# Stepwise changes to a minibinder for a bacterial transposase zinc-binding domain-containing protein

The target was a bacterial transposase zinc-binding domain-containing protein.

Target sequence: MATTLEALKAARTDYFRAHWENEELIMEPHCACGEELDEDYYCGSCRRTCNCRFVLCEDARSLEVMQKFIHGNPDFRDFRADVLAGGVED

Starting binder sequence: QNVFELFLYLPKKGYKHIYFIYQLFINFLNIIKEEEEEEEEEEEEELKELLKIMLNLFENQVRRIARKVEKKQ

Computed backbone of the complex, before any changes:
């Protein structure tokens, strides 16, 4: 099932955005508001430290890879991954 | 280049994202160790590819941190 950026914003769900650059996987933390976060997960716009437990994948391949990275480990039990709704149109 | 040595010098405070990526890497290594007992050639090749992807993810994040530190000088 695909996930939209609007749904994440409405649910106030901070997320990692997973995508490919030069055939290398990149994983970037984002606030629910959409702002890209630095190493501290701090969002200046929302004035809070974000808690990224959802992985928003830009394509099906990145979703498959991310699910294998987090699958089966109790330490990541709270993590969810899904494909970005716009990724279907790629 | 030894990206693990650079990672070990980073203070844990202020570098939460690279520490999370490191934990993913360690978790994946444990999965690979458990899978070695099953000895299927096709599955071994998939695990090698996934390990390469994870290592590149970690190395890229270390390099991103290094570039930001240099720009602040």

All complexes were modeled, and the binding outcomes are predictions from those models rather than measurements.

## Step 1: Phe20His, Glu46Asp and Glu49Asp

Together, Phe20His, Glu46Asp and Glu49Asp sharply decreased predicted affinity and were discarded. Binder Phe20 had nestled among target Phe16, Met27, Phe76 and Phe79, and binder Glu46 had paired with target Lys68; position 49 had no stable partner. The variant could not be placed reliably. Putting polar histidine into a hydrophobic patch was a plausible cause, though not an isolated one.

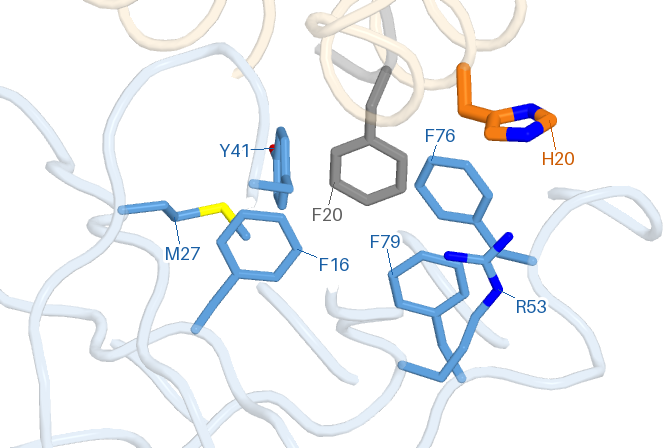
Phe20His near target Phe16, Met27, Phe76 and Phe79, with the old side chain gray, the new one orange and target residues blue. In every panel, a dashed line is a polar contact in that particular model; the text follows the consensus of the predictions, so the two can differ.

## Step 2: Gly14Tyr

Gly14Tyr weakened predicted binding and was dropped. Where the loop glycine had only grazed target Glu39 and Asp40, tyrosine lay against Glu39. However, the backbones of binder Lys16 and His17 lost hydrogen bonds to that glutamate, suggesting that the large ring displaced its neighbors.

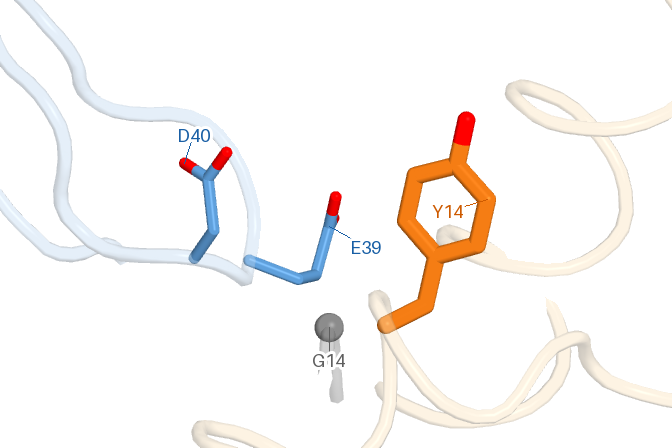
Gly14Tyr beside target Glu39 and Asp40.

## Step 3: Gly14His

Gly14His left predicted affinity about the same and was not kept. Like glycine, histidine only brushed target Glu39 and Asp40, so this position apparently did not require glycine.

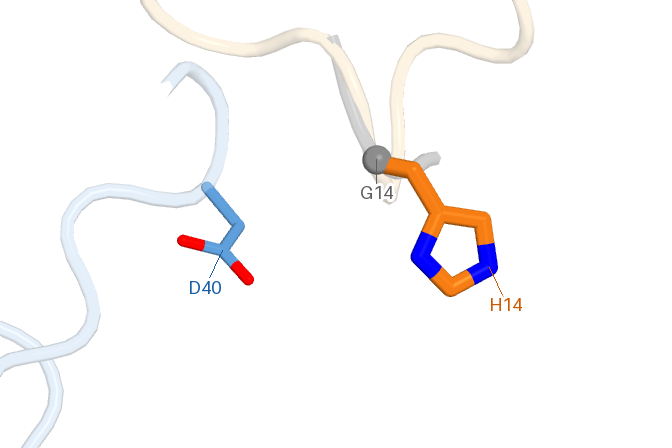
Gly14His beside target Asp40.

## Step 4: Ile31Val

Ile31Val was computed to be neutral and was not adopted. This second-helix isoleucine had skimmed target Lys68 and His71, and valine still grazed His71. There was probably little packing to lose.

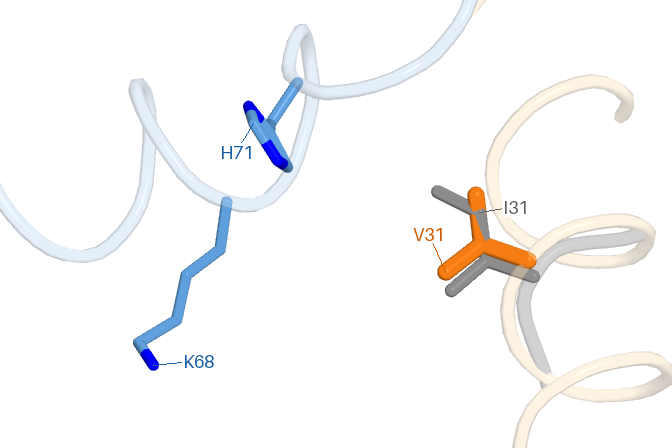
Ile31Val near target Lys68 and His71.

## Step 5: Gly14Arg, Tyr15Lys and Phe20Leu

The predicted effect of Gly14Arg, Tyr15Lys and Phe20Leu was negative, so the starting sequence remained the working design. Binder Arg14 formed a salt bridge with target Glu39, but binder residues 15 and 18 lost contact with it. Binder Leu20 still met the target's phenylalanines but no longer reached its Met27. Either disturbance could have outweighed the new charge pair.

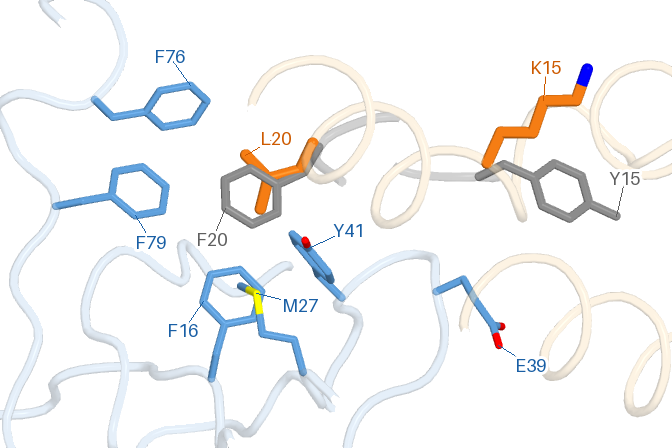
Phe20Leu and Tyr15Lys with target Phe16, Met27, Glu39, Phe76 and Phe79.

## Step 6: Lys16Leu, Glu49Ile and Lys68Ser

Predicted binding was much weaker with Lys16Leu, Glu49Ile and Lys68Ser, which were rejected. Binder Lys16 had rested against target Asp40 and Tyr41, while binder Lys68 had paired with target Asp38. No dependable complex emerged, but removing positive charges beside this acidic loop may have been costly.

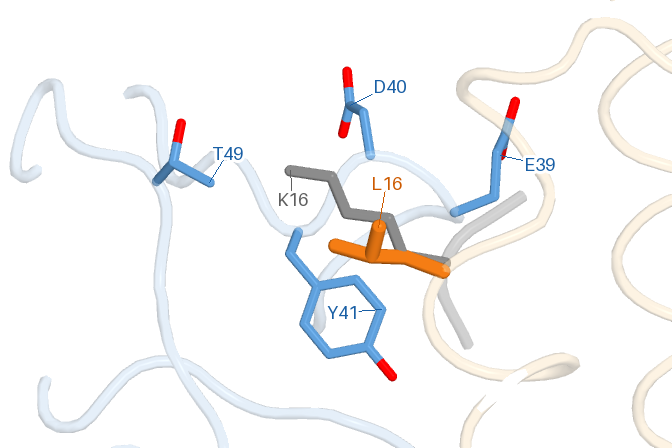
Lys16Leu near target Glu39, Asp40, Tyr41 and Thr49.

## Step 7: Ile31Ala

Ile31Ala made little difference to predicted affinity and was not retained. Alanine gave up the faint contacts with target Lys68 and His71, while binder Leu24 and Asn27 switched partners. As with valine, the result suggested a peripheral position.

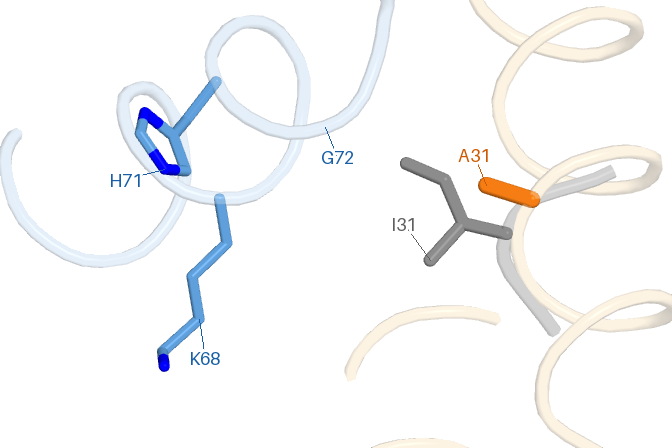
Ile31Ala near target Lys68, His71 and Gly72.

## Step 8: Tyr15Ser

Tyr15Ser increased predicted affinity and entered the working design. The loop tyrosine had leaned on target Glu39, whereas serine only brushed Glu39 and Asp40. Elsewhere, binder Lys16 reached target Thr49, binder Leu24 met target Phe69, and binder Asn27 hydrogen-bonded to target Asp75, although binder His17 and Ile18 lost hydrogen bonds. A small residue may have let the second helix settle differently, but this mixed exchange did not clearly explain the gain.

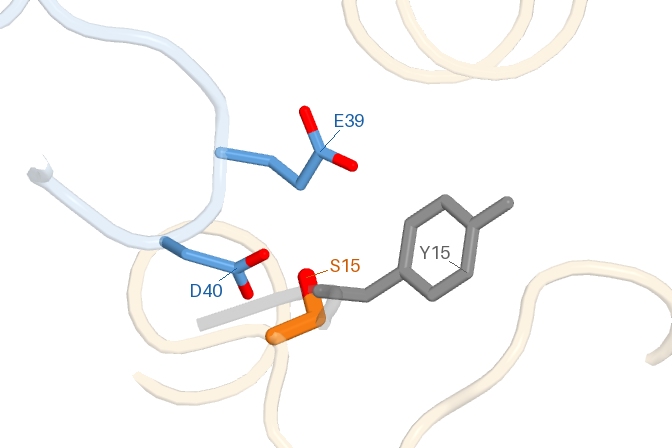
Tyr15Ser beside target Glu39 and Asp40.

## Step 9: Glu36Leu, Lys48Glu and Lys72Arg

The predicted effect of Glu36Leu, Lys48Glu and Lys72Arg was negligible, and none was kept. Binder positions 36 and 48 had no lasting target contacts before or after. Binder Lys72 had formed salt bridges with target Asp38, Glu39 and Asp40; arginine preserved the charge but paired only with Glu39.

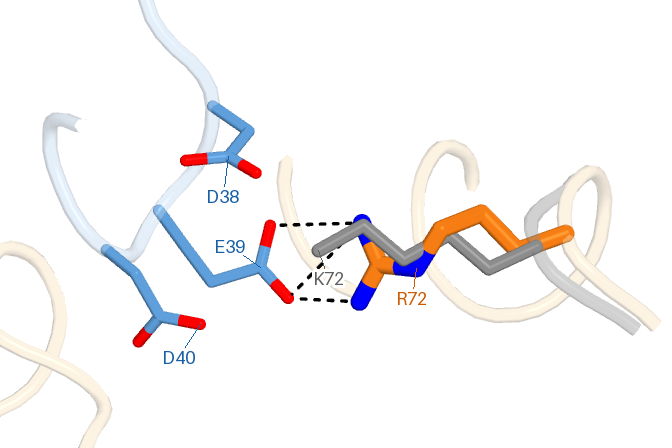
Lys72Arg near target Asp38, Glu39 and Asp40.

## Step 10: His17Phe

His17Phe was computed to be strongly unfavorable and was discarded. Near the start of the second helix, histidine had sat among target Phe16, Pro29, Glu39 and Tyr41, hydrogen-bonding to Tyr41. With phenylalanine, the binder had no reliable placement. Its larger ring lacks hydrogen-bonding atoms, so the site probably depended on histidine's size, polarity or both.

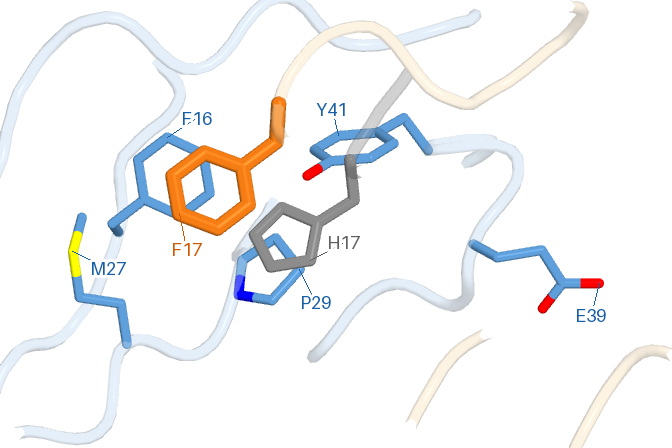
His17Phe among target Phe16, Pro29, Glu39 and Tyr41.

## Step 11: Leu24Tyr, Leu57Tyr and Asn60His

Predicted affinity decreased steeply with Leu24Tyr, Leu57Tyr and Asn60His, and the working design stood. Binder Leu24 had touched target Phe69 and Phe76, while Leu57, on the third helix, lay along the target strand from Leu25 to Met27. Binder Asn60 had hydrogen-bonded to target Glu24 and Leu25. The variant's placement was uncertain, but bulky, polar-tipped tyrosines may have crowded these hydrophobic sites.

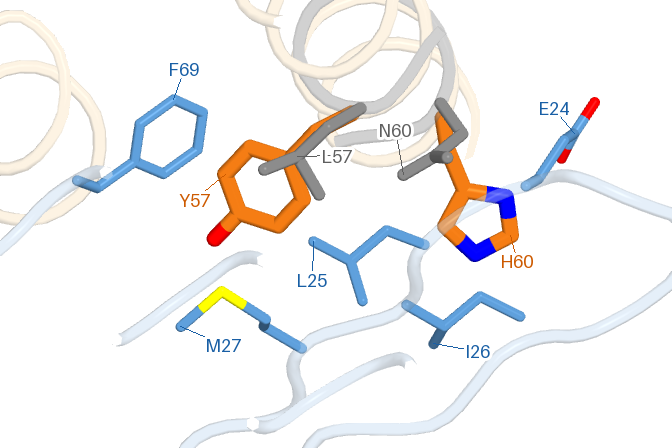
Leu57Tyr and Asn60His along target Glu24, Leu25, Ile26 and Met27.

## Step 12: His17Tyr, Asn27Asp and Leu57Arg

His17Tyr, Asn27Asp and Leu57Arg had a large negative predicted effect and were rejected. No trustworthy complex resulted, and each change was suspect. Tyrosine replaced the sensitive histidine, aspartate brought negative charge where asparagine had bonded to target Asn73 and Asp75, and arginine introduced charge where leucine had covered a hydrophobic strand.

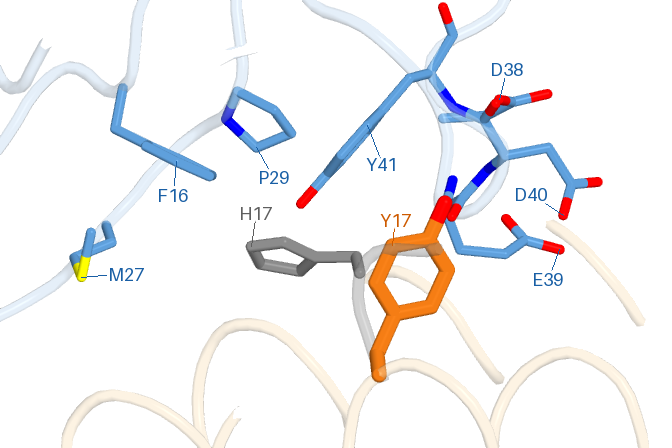
His17Tyr laid onto the earlier design's pose, near target Phe16, Pro29, Glu39 and Tyr41.

## Step 13: Glu49Arg, Gln61Asn and Ile65Val

With Glu49Arg, Gln61Asn and Ile65Val, all on the third helix, predicted binding was weaker, and the set was dropped. Binder Arg49 approached target Lys68, a possible repulsion. Binder Gln61 had hydrogen-bonded to the backbone of target Met27, a residue the shorter asparagine scarcely reached. Valine preserved isoleucine's contact with target Glu39, making it a less likely cause.

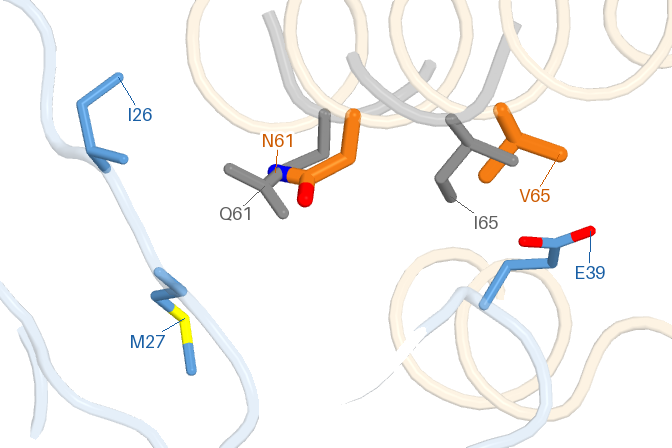
Gln61Asn and Ile65Val near target Ile26, Met27 and Glu39.

## Step 14: His17Phe, Asn56His and Arg64Asp

Combining His17Phe, Asn56His and Arg64Asp was computed to be highly unfavorable, so none was carried forward. Binder Asn56 had touched target Glu24, and binder Arg64 had paired with target Glu21 and Glu28. The new contacts could not be established. Charge reversal may have added repulsion, but His17Phe alone had already caused a large predicted loss.

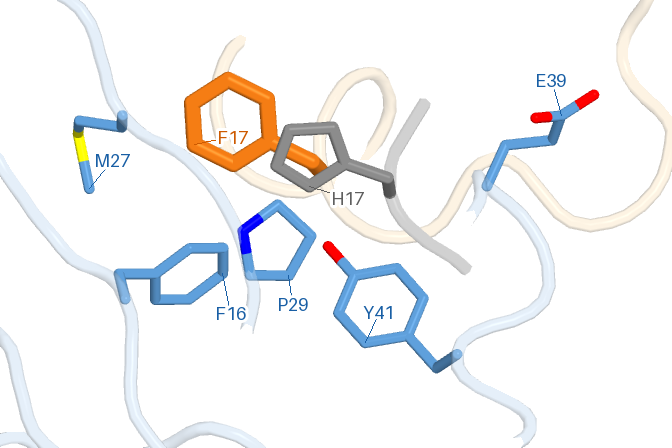
His17Phe surrounded by target Phe16, Met27, Pro29, Glu39 and Tyr41.

## Step 15: Pro11Tyr, Glu34Lys and Lys68Arg

Predicted binding was stronger with Pro11Tyr, Glu34Lys and Lys68Arg, and all joined the working design. Binder positions 11 and 34 had no stable target partners in either version. Binder Arg68 kept lysine's salt bridge with target Glu36 but lost its hydrogen bond to the backbone of target Leu37. These contacts did not explain the gain. Replacing proline might have steadied the first helix, or added positive charge might have suited the acidic target.

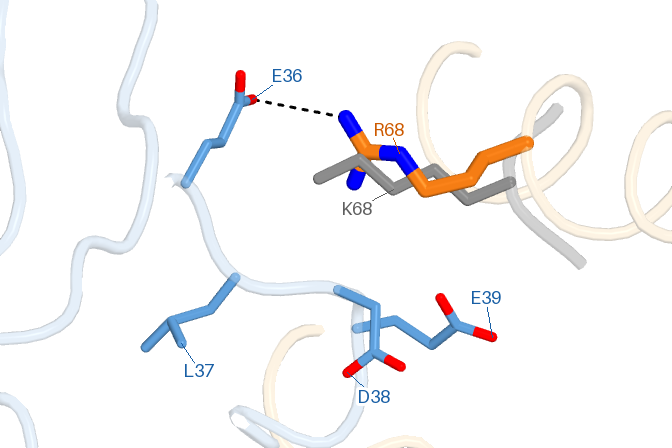
Lys68Arg near target Glu36, Leu37, Asp38 and Glu39.

## Step 16: Gln23Arg, Asn60Thr and Lys72Arg

Gln23Arg, Asn60Thr and Lys72Arg left predicted binding essentially unchanged and were not adopted. Binder Arg23 gained a salt bridge with target Asp75, while position 72 lost its pairing with target Asp38. At position 60, the hydrogen bond moved from target Leu25 to Glu24. Gains and losses may have balanced.

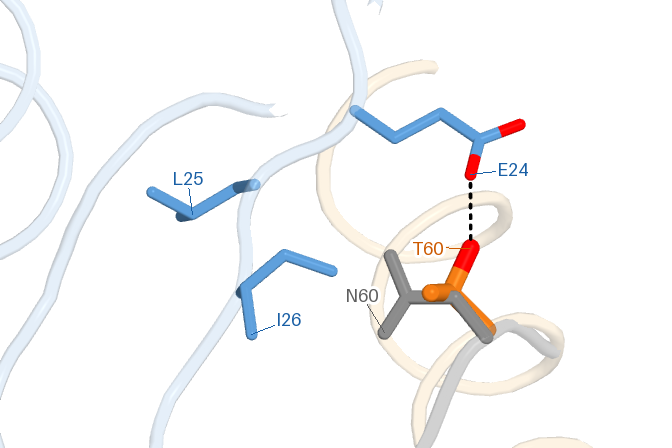
Asn60Thr beside target Glu24, Leu25 and Ile26.

## The resulting design

The best design carried Tyr15Ser, Pro11Tyr, Glu34Lys and Lys68Arg, and its predicted binding was much stronger than the starting binder's.

Final binder sequence: QNVFELFLYLYKKGSKHIYFIYQLFINFLNIIKKEEEEEEEEEEEELKELLKIMLNLFENQVRRIARRVEKKQ

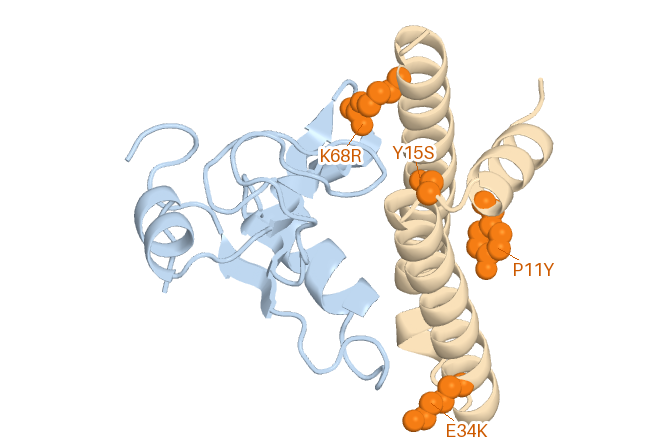
The final complex, with the target pale blue, the binder pale orange and side chains that differ from the start as orange spheres.

## What the predictions favored

The clearest preference was histidine at binder position 17, combining compact packing with a hydrogen bond to target Tyr41. The hydrophobic center used binder Phe20, Leu24 and Leu57, whose replacements were unfavorable but tested only in combinations. Binder Phe28, Leu50, Ile53 and Met54 surrounded target Phe69 and were never varied.

Around that center, the predictions favored a small serine at binder position 15 and, less certainly, a glutamine at 61 long enough to reach the target backbone. Positive side chains at binder positions 16, 64, 68 and 72 complemented the target's acidic residues, while position 31 tolerated trimming.

The predictions argued against larger rings at binder position 17 and tyrosine at 14. Combined changes also cautioned against replacing Phe20, putting bulky or charged residues in place of Leu24 or Leu57, and removing positive charge that faced the target's acidic surface.